User: The starting design is an antibody Fv against a carrier domain-containing protein from Verrucomicrobiales.

Target: MPQAPITPDSVIELLTSEHILEPQEPIAPDTDLFTLGLDSMAMMQLLLQIEERFRLSVSPAEMTRDRFATAGALASFLGEKRRLAA

Starting Fv: VH: EVQLVESGGGLVQPGRSLRLSCTASGFTLSDYIMSWVRQAPGKGLEWVAEIVFFFADGHTEYAESVKGRFTISRDDSKSIVYLQMNSLRTEDTALYYCTRTDIDYSYVVKYIYFYMAVWGKGTTVTVSS VL: DIQMTQSPSSVSASVGDRVTITCRASQSIYKFLNWYQQKPGKAPKLLIYAASTLQSGVPSRFSGSGSGTDFTLTISSLQPEDFASYFCQQAKRHPVTFGGGTKVEME

The predicted pose of the binder on its target:
């Protein structure tokens, strides 16, 4: 089966369709996710959904604010992580 | 056997400081999410702070009303959670509970569920001139 | 912040009555909703988490339902030990917030 694509748009879709964030305006790839409510609870939900959707396990040591600050940054991190696992 | 016991409450004047302690027994403190919740006399419940060990650096969250004034911390070797309360105000007057937040995960429903499964008896903080 | 509105604020009831308490969130919280019982002078006690999952040791007369913004706690046949205050809590994001409470009193 083909793997789900990891792009800023697929990360944004994950964040909204799984109700991790519920912004009043559309999220852009460079929108700051922490100001939209990506707190520690939302981040834990996100990690779970990343594993379910993208089949990637993100450890606490890999979590940084830079990597999770925007959909673009997160997609880049996850894409690289998937590429190195191949 | 799981037990949380708070201490350190008392009567203090506005602007002063107080440190609350929560002694945990029957479980390993560093494996859980720990929180403080307060209840003003005759009022509802207000979450105050939490400390999460999940993240690499340890992570804390605070209610806006206490941010910058209160600090949650823990000493895993002594199994104690602390709440340092600085610049106390009359509106901080409350019974302060220590809580252990447990999680439940189900692959069927794909979400992590958080709930405050264990509560202490609380310690009273009174801030008045 | 997600505001939780609980109703009624109080209810007078007799042993054996069916009691229904409602809780409304200011925005969707899916099933991230917990219910707690608090007796006078005591700490809250968890009854239900994830909207409808009964905590171990809680009597089956307690049940929860709802998803999204509207949630209900039901006590099917009130017992003497059930006279207490009940609080809902959203657990979707910080700050976690509680409803204002519902006091269930003996008629």
């Amino acid at each position: 089966m083909p793997q789900a694509p990891i792009t800023p748009d697929s990360v944004i879709e994950l964040l909204t369709s799984e109700h991790i964030l519920e912004p009043q305006e559309p999220i852009a790839p460079d929108t700051d996710l922490f100001t939209l409510g990506l707190d520690s609870m939302a981040m834990m939900q996100l990690l779970l959904q990343i594993e379910e959707r993208f089949r990637l396990s993100v450890s606490p040591a890999e979590m940084t604010r830079d990597r999770f600050a925007t959909a673009g940054a997160l997609a880049s991190f996850l894409g690289e992580k998937r590429r190195l696992a191949a | 056997e799981v037990q949380l016991v708070e201490s350190g409450g008392g009567l203090v004047q506005p602007g002063r400081s107080l440190r609350l302690s929560c002694t945990a027994s029957g479980f390993t403190l560093s494996d859980y999410i720990m929180s403080w919740v307060r209840q003003a006399p005759g009022k509802g419940l207000e979450w105050v702070a939490e400390i999460v060990f999940f993240f690499a650096d340890g992570h804390t969250e605070y209610a806006e009303s206490v941010k910058g004034r209160f600090t949650i911390s823990r000493d895993d070797s002594k199994s104690i959670v602390y709440l340092q309360m600085n610049s106390l105000r009359t509106e901080d007057t409350a019974l302060y509970y220590c809580t252990r937040t447990d999680i439940d995960y189900s692959y069927v429903v794909k979400y992590i569920y958080f709930y405050m499964a264990v509560w202490g008896k609380g310690t009273t903080v009174t801030v008045s001139s | 912040d997600i505001q939780m509105t609980q109703s009624p604020s109080s209810v007078s009831a007799s042993v054996g009555d069916r009691v229904t308490i409602t809780c409304r969130a200011s925005q969707s919280i899916y099933k991230f909703l917990n219910w707690y019982q608090q007796k006078p002078g005591k700490a809250p006690k968890l009854l239900i988490y994830a909207a409808s999952t009964l905590q171990s040791g809680v009597p089956s007369r307690f049940s929860g339902s709802g998803s999204g913004t509207d949630f209900t706690l039901t006590i099917s046949s009130l017992q003497p030990e059930d006279f207490a205050s009940y609080f809902c809590q959203q657990a979707k994001r910080h700050p976690v917030t509680f409803g204002g409470g519902t006091k269930v009193e003996m008629e």

How does it sit?

Expert: All structures and binding effects here are computed, not measured. HC and LC mark the binder's heavy and light chains, each numbered sequentially; residues without either label are the target's.

In CDR-H3, HC Tyr105, HC Ile112 and HC Phe114 cover a helical patch of Met41, Met44 and Leu48. CDR-H2 lies against Ser40, Met43, Met44, Pro60 and Met63, while CDR-L3 meets Ile20, Glu22, Asp39 and Met41.

User: What happens with tryptophan in place of HC Phe54, which rests on Met44 from CDR-H2?

Expert: Computed binding stays about level, so the start remains the incumbent. Tryptophan reaches Ser40, Met43, Met44 and Met63, but its larger ring apparently offers no net advantage.

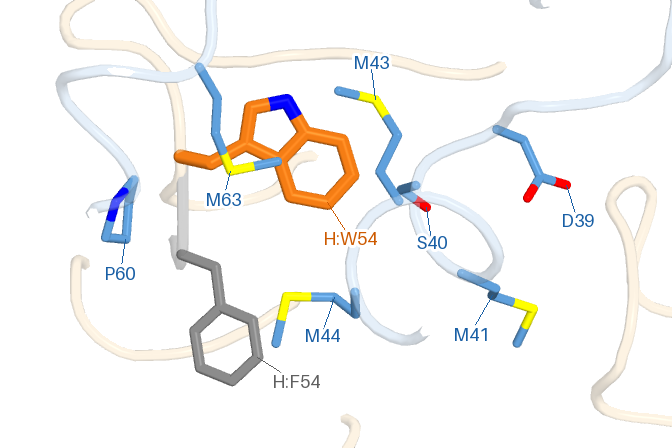
Tryptophan (orange) in place of HC Phe54 (gray), with target residues including Met43, Met44 and Met63 in blue. Throughout, dashed lines are the polar contacts of just the one model drawn; the text counts only contacts that most of the models share.

User: And leucine in place of LC Arg93, which hydrogen-bonds to the Ile20 backbone from CDR-L3?

Expert: Little change is predicted, and the incumbent stays. Leucine only grazes Asp39, suggesting that the lost hydrogen bond contributes little.

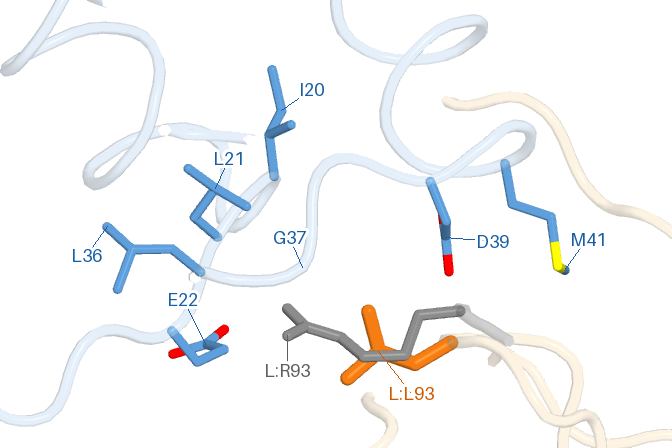
Leucine in place of LC Arg93, with Ile20, Gly37 and Asp39.

User: HC Ala56 in CDR-H2 touches Pro60. What about valine in its place?

Expert: Computed binding holds steady, and the swap is not kept. Valine meets Ala61 instead, probably trading one small contact for another.

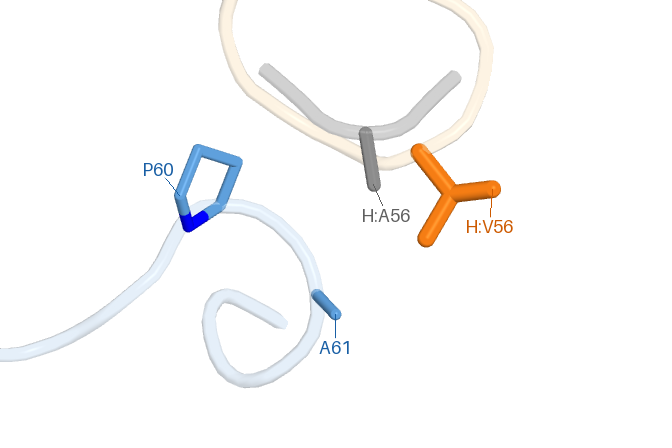
Valine in place of HC Ala56, with Pro60 and Ala61.

User: What about proline in place of LC Lys92, the CDR-L3 residue salt-bridged to Glu22?

Expert: This mutant is predicted to weaken binding and is dropped. Proline only brushes Asp39 and Met41, and LC Val96 loses contact with Met41. The missing charge may matter, or proline's constrained backbone may distort the loop.

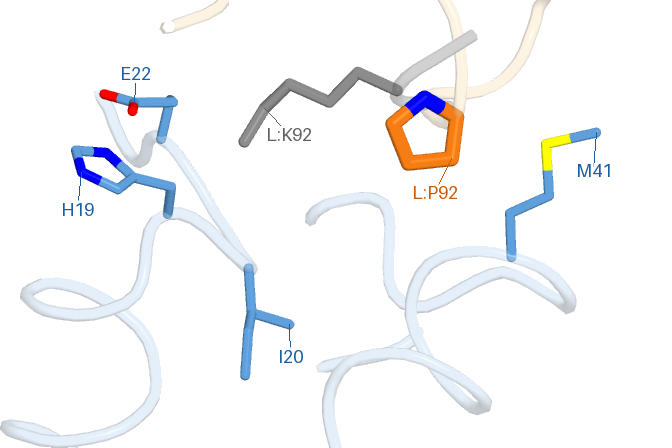
Proline in place of LC Lys92, with Glu22 and Met41.

User: And tyrosine in place of LC Ser28, which just reaches Glu22 from CDR-L1?

Expert: Predicted binding is much the same, so serine stays. The ring lies against His19, and HC Lys110 gains a salt bridge to Glu18, without evident benefit.

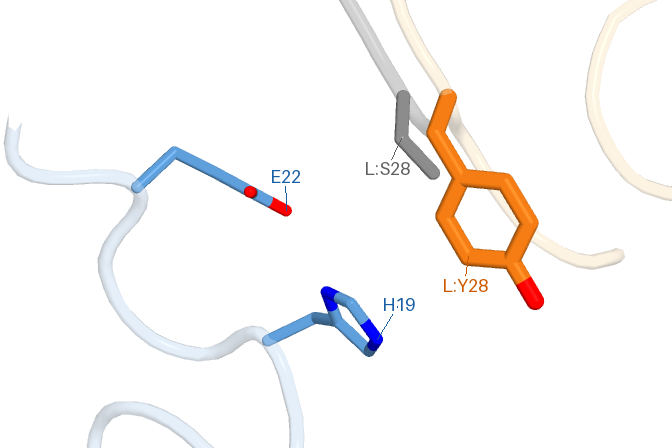
Tyrosine in place of LC Ser28, with His19 and Glu22.

User: LC His94 in CDR-L3 touches Asp39 and Met41, hydrogen-bonding to Asp39 through both backbone and side chain. What does leucine in its place do?

Expert: Computed binding goes up, making this mutant the incumbent. Leucine keeps the backbone bond and both packing partners, and its nonpolar side chain plausibly suits Met41 better.

Elsewhere, HC Phe53 meets Met44, HC Lys110 pairs with Glu18 and LC Tyr30 hydrogen-bonds to His19, which may also help. LC Lys92 loses its Glu22 salt bridge, hinting that proline's earlier cost involves more than charge.

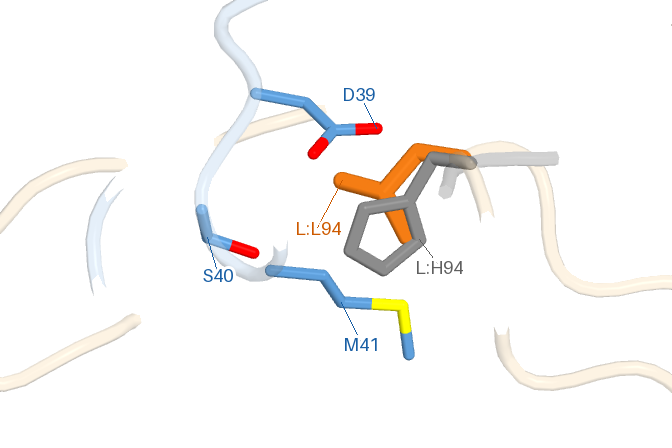
Leucine in place of LC His94, with Asp39, Ser40 and Met41.

User: LC Arg93 now bonds to the backbones of Ile20 and Gly37. What about threonine in its place?

Expert: Computed binding hardly moves, and arginine stays. Threonine skims Asp39 and Met41, and HC Lys110 loses its Glu18 bridge. None of the lost bonds seems essential.

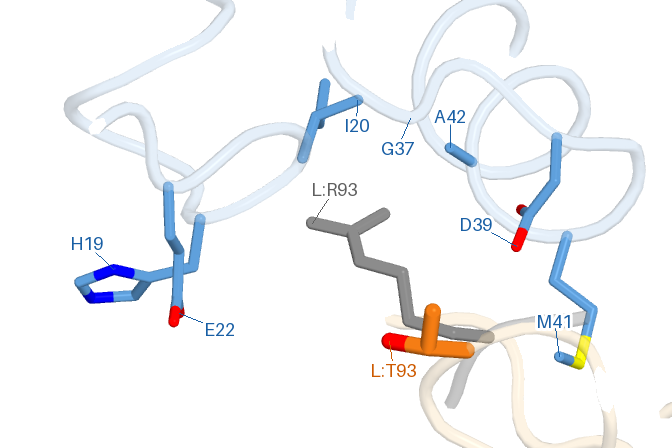
Threonine in place of LC Arg93, with Ile20, Gly37, Asp39 and Met41.

User: In CDR-H3, HC Lys110 pairs with Glu18 while its backbone bonds to Gln49. How does arginine fare in its place?

Expert: The prediction is roughly a tie, leaving the incumbent unchanged. Arginine makes both interactions, as expected of another long, positive side chain.

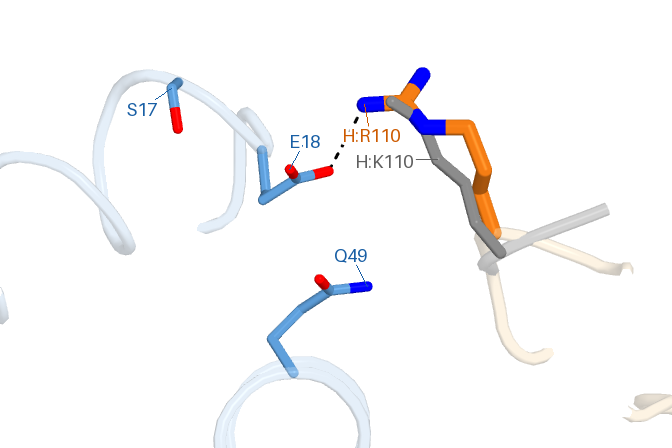
Arginine in place of HC Lys110, with Glu18 and Gln49.

User: And serine in place of that same HC Lys110?

Expert: Again computed binding stays level, and lysine is retained. Serine has only glancing contact with Leu48, Gln49 and Glu52, so a salt bridge from this position appears dispensable.

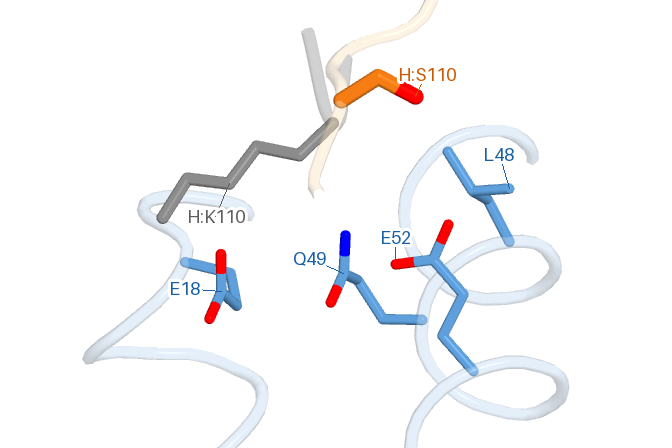
Serine in place of HC Lys110, with Glu18, Gln49 and Glu52.

User: What about threonine in place of HC Ile103 together with glutamine in place of HC Ile112, both in CDR-H3? The former isoleucine grazes Met44; the latter covers Met44 and Leu48, its backbone bonding to Gln45.

Expert: Computed binding goes down, and neither swap is kept. HC Thr103 has no stable contact. HC Gln112 retains Gln45 and Leu48 but exchanges packing against Met44 for a hydrogen bond to its backbone. Nearby, HC Tyr105 gains a bond to Glu52 and HC Lys110 loses its bridge. Less nonpolar cover for Met44 could explain the decline, though neither swap can be blamed alone.

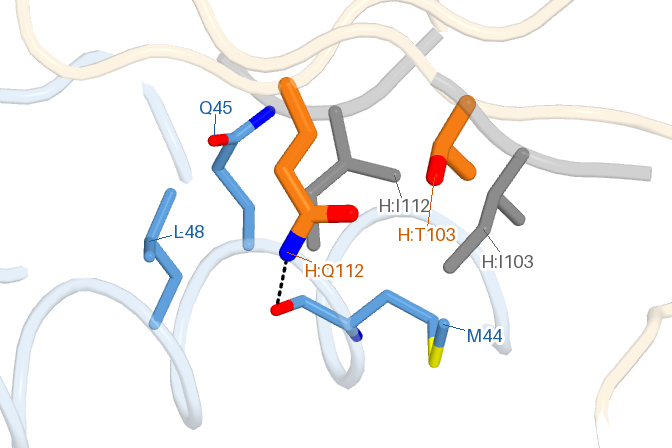
Glutamine in place of HC Ile112 and threonine in place of HC Ile103, with Met44, Gln45 and Leu48.

User: What if the only swap is threonine in place of HC Ile112?

Expert: Predicted binding is essentially unchanged, so isoleucine stays. Threonine keeps the Leu48 contact and the backbone bond to Gln45, adding a side-chain bond to Gln45. Being branched like isoleucine, it may preserve enough of the fit.

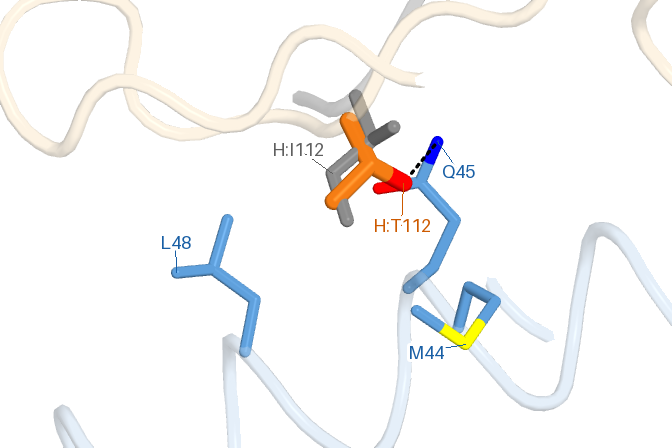
Threonine in place of HC Ile112, with Met44, Gln45 and Leu48.

User: How about methionine in place of LC Arg93, the partner of Ile20 and Gly37?

Expert: The incumbent holds, with computed binding about equal. Methionine scarcely reaches Asp39 and Met41. Taken with leucine and threonine, it suggests a tolerant position.

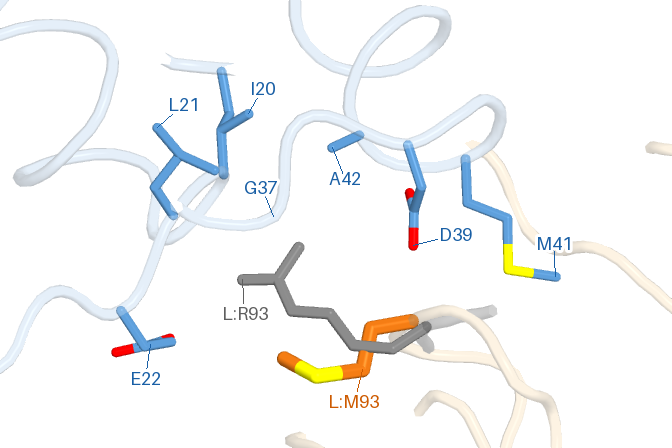
Methionine in place of LC Arg93, with Ile20, Gly37 and Asp39.

User: And leucine in place of HC Phe55, which lies against Met43, Met63 and Thr64 from CDR-H2?

Expert: No clear change is predicted, and phenylalanine remains. Leucine gives up Thr64 but keeps both methionines, while HC Phe54 picks up Pro60. A smaller hydrophobic group seems sufficient.

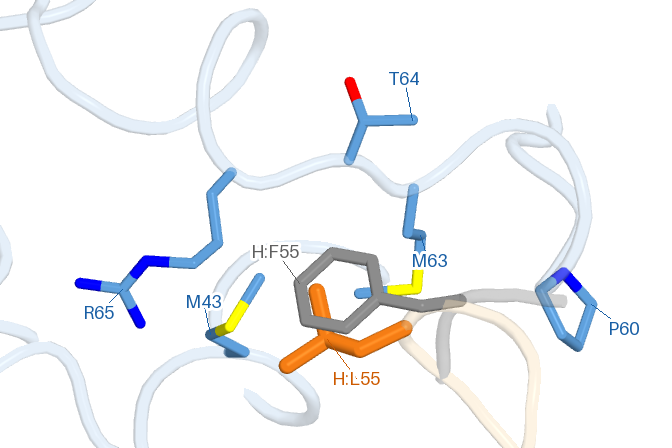
Leucine in place of HC Phe55, with Met43, Met63 and Thr64.

User: HC Phe54 now contacts Ser40, Met43, Met44 and Met63, while HC Tyr111 in CDR-H3 brushes Glu18, His19, Gln45 and Leu48. What about glutamine in place of the first and histidine in place of the second?

Expert: The pair is predicted to weaken binding and is set aside. Glutamine keeps only Met44, and histidine bonds to the Glu18 backbone. Among other shifts, LC Tyr30 loses its hydrogen bonds to His19 and Glu22. A polar amide may suit the methionine cluster poorly, but this mutant cannot separate the swaps.

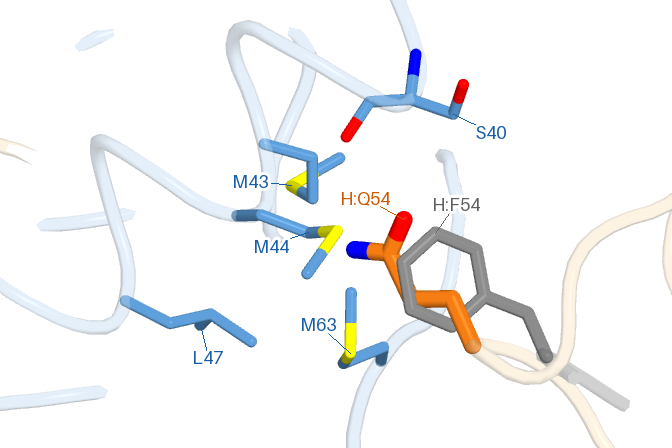
Glutamine in place of HC Phe54, with Met43, Met44 and Met63, and the old binder overlaid on the new pose.

User: What does arginine in place of that lightly engaged HC Tyr111 do?

Expert: It is predicted to strengthen binding and joins LC Leu94 in the incumbent. Arginine forms a salt bridge with Glu18 and hydrogen-bonds to its backbone, while HC Lys110 switches from Glu18 to Glu52. The likely gain is a well-placed charge pair replacing loose contacts, with both glutamates now partnered.

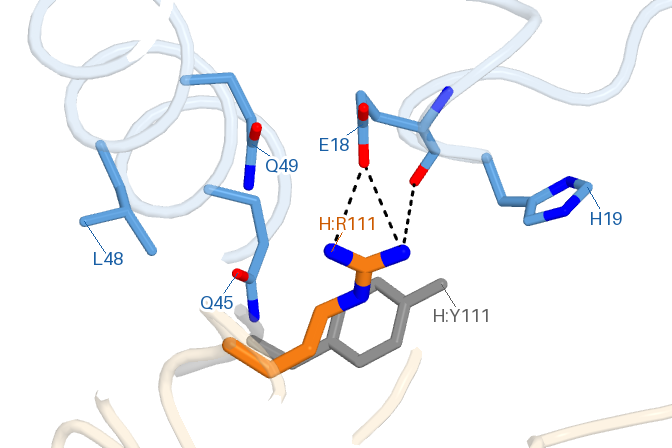
Arginine in place of HC Tyr111, with Glu18, His19 and Gln45.

User: And proline in place of HC Ala56, now just skimming Pro60 and Met63?

Expert: Computed binding stays about where it is, and alanine is kept. Proline makes the same faint contacts. As with valine, little seems to depend on this side chain.

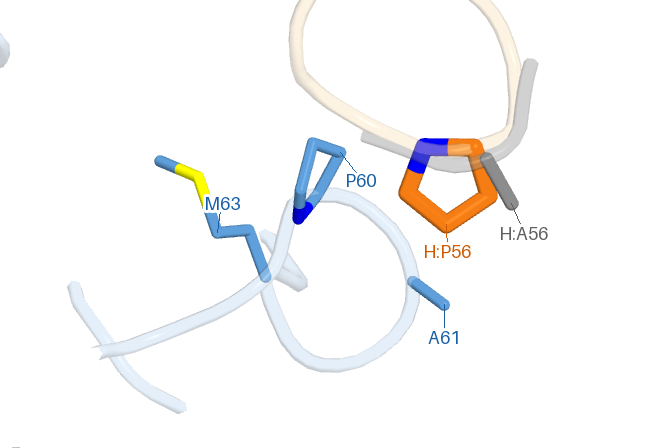
Proline in place of HC Ala56, with Pro60, Ala61 and Met63.

User: HC Phe53 in CDR-H2 rests on Met44, and HC Tyr105 in CDR-H3 touches Leu48 and hydrogen-bonds to Glu52. What about serine in place of the first and isoleucine in place of the second?

Expert: Computed binding goes up, and both swaps enter the incumbent. Serine makes no lasting contact, and isoleucine keeps only Leu48. These contacts do not explain the gain, and neither swap can take the credit alone.

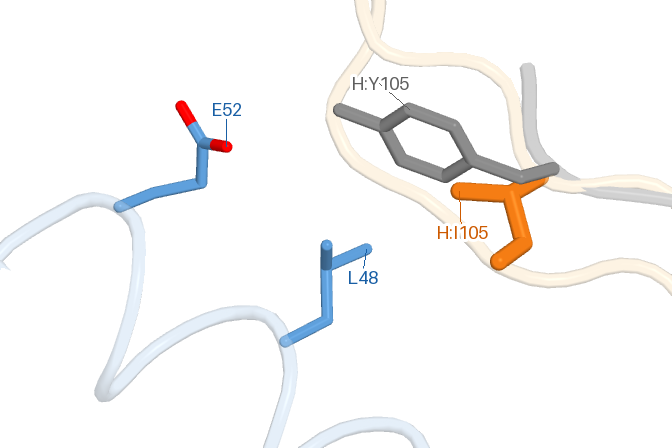
Isoleucine in place of HC Tyr105, with Leu48 and Glu52.

User: What about leucine in place of HC Phe54, still against Ser40, Met43, Met44 and Met63?

Expert: Predicted binding is similar, so the incumbent stands. Leucine reaches the same residues, and HC Ile33 gains contact with Met44. Alongside tryptophan and glutamine, this suggests that nonpolar bulk matters more here than an aromatic ring.

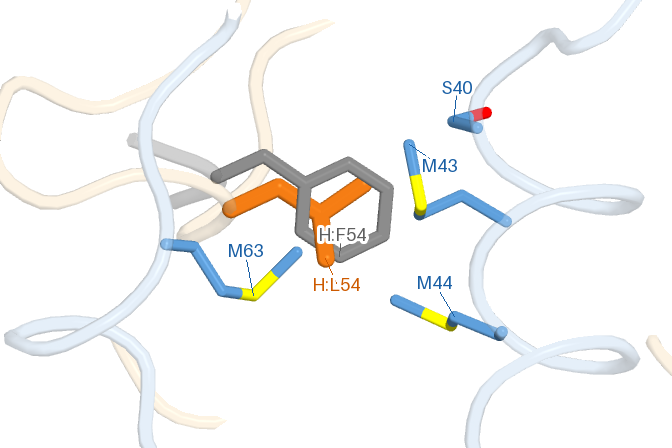
Leucine in place of HC Phe54, with Ser40, Met43, Met44 and Met63.

User: Which design is best overall?

Expert: The incumbent carrying LC Leu94, HC Arg111, HC Ser53 and HC Ile105. Its predicted binding is far stronger than the start's, and its interface is modelled with confidence.

Final Fv: VH: EVQLVESGGGLVQPGRSLRLSCTASGFTLSDYIMSWVRQAPGKGLEWVAEIVSFFADGHTEYAESVKGRFTISRDDSKSIVYLQMNSLRTEDTALYYCTRTDIDISYVVKRIYFYMAVWGKGTTVTVSS VL: DIQMTQSPSSVSASVGDRVTITCRASQSIYKFLNWYQQKPGKAPKLLIYAASTLQSGVPSRFSGSGSGTDFTLTISSLQPEDFASYFCQQAKRLPVTFGGGTKVEME

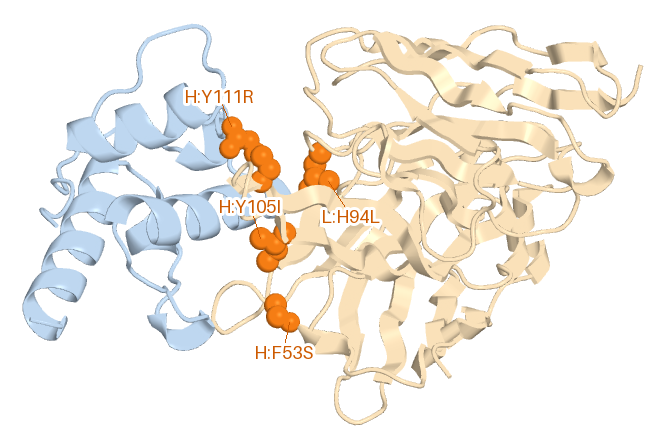
The final complex, with the target pale blue, the binder pale orange and side chains that differ from the start as orange spheres.

User: What does this target want from a binder?

Expert: The predictions favor nonpolar cover over its methionine-rich surface. HC Phe54 and HC Phe55 lie over Met43 and Met63, and either accepts leucine. HC Ile103, HC Ile112 and HC Phe114 surround Met44, while HC Ile105 and HC Tyr107 meet Leu48. At Met41, beside LC Val96, they prefer leucine to histidine at LC position 94, with its backbone bond to Asp39 intact.

Around that patch they favor polar partners, most clearly HC Arg111 for Glu18. HC Glu50 bonds to Ser40 and LC Tyr30 to His19 and Glu22, though no swap tests either. HC Ala56, HC Lys110 and LC Arg93 tolerate every replacement tried.

The predictions argue against proline at LC position 92 and against the paired polar swaps at HC positions 103 and 112 or 54 and 111, both of which thin the packing against the target's methionines.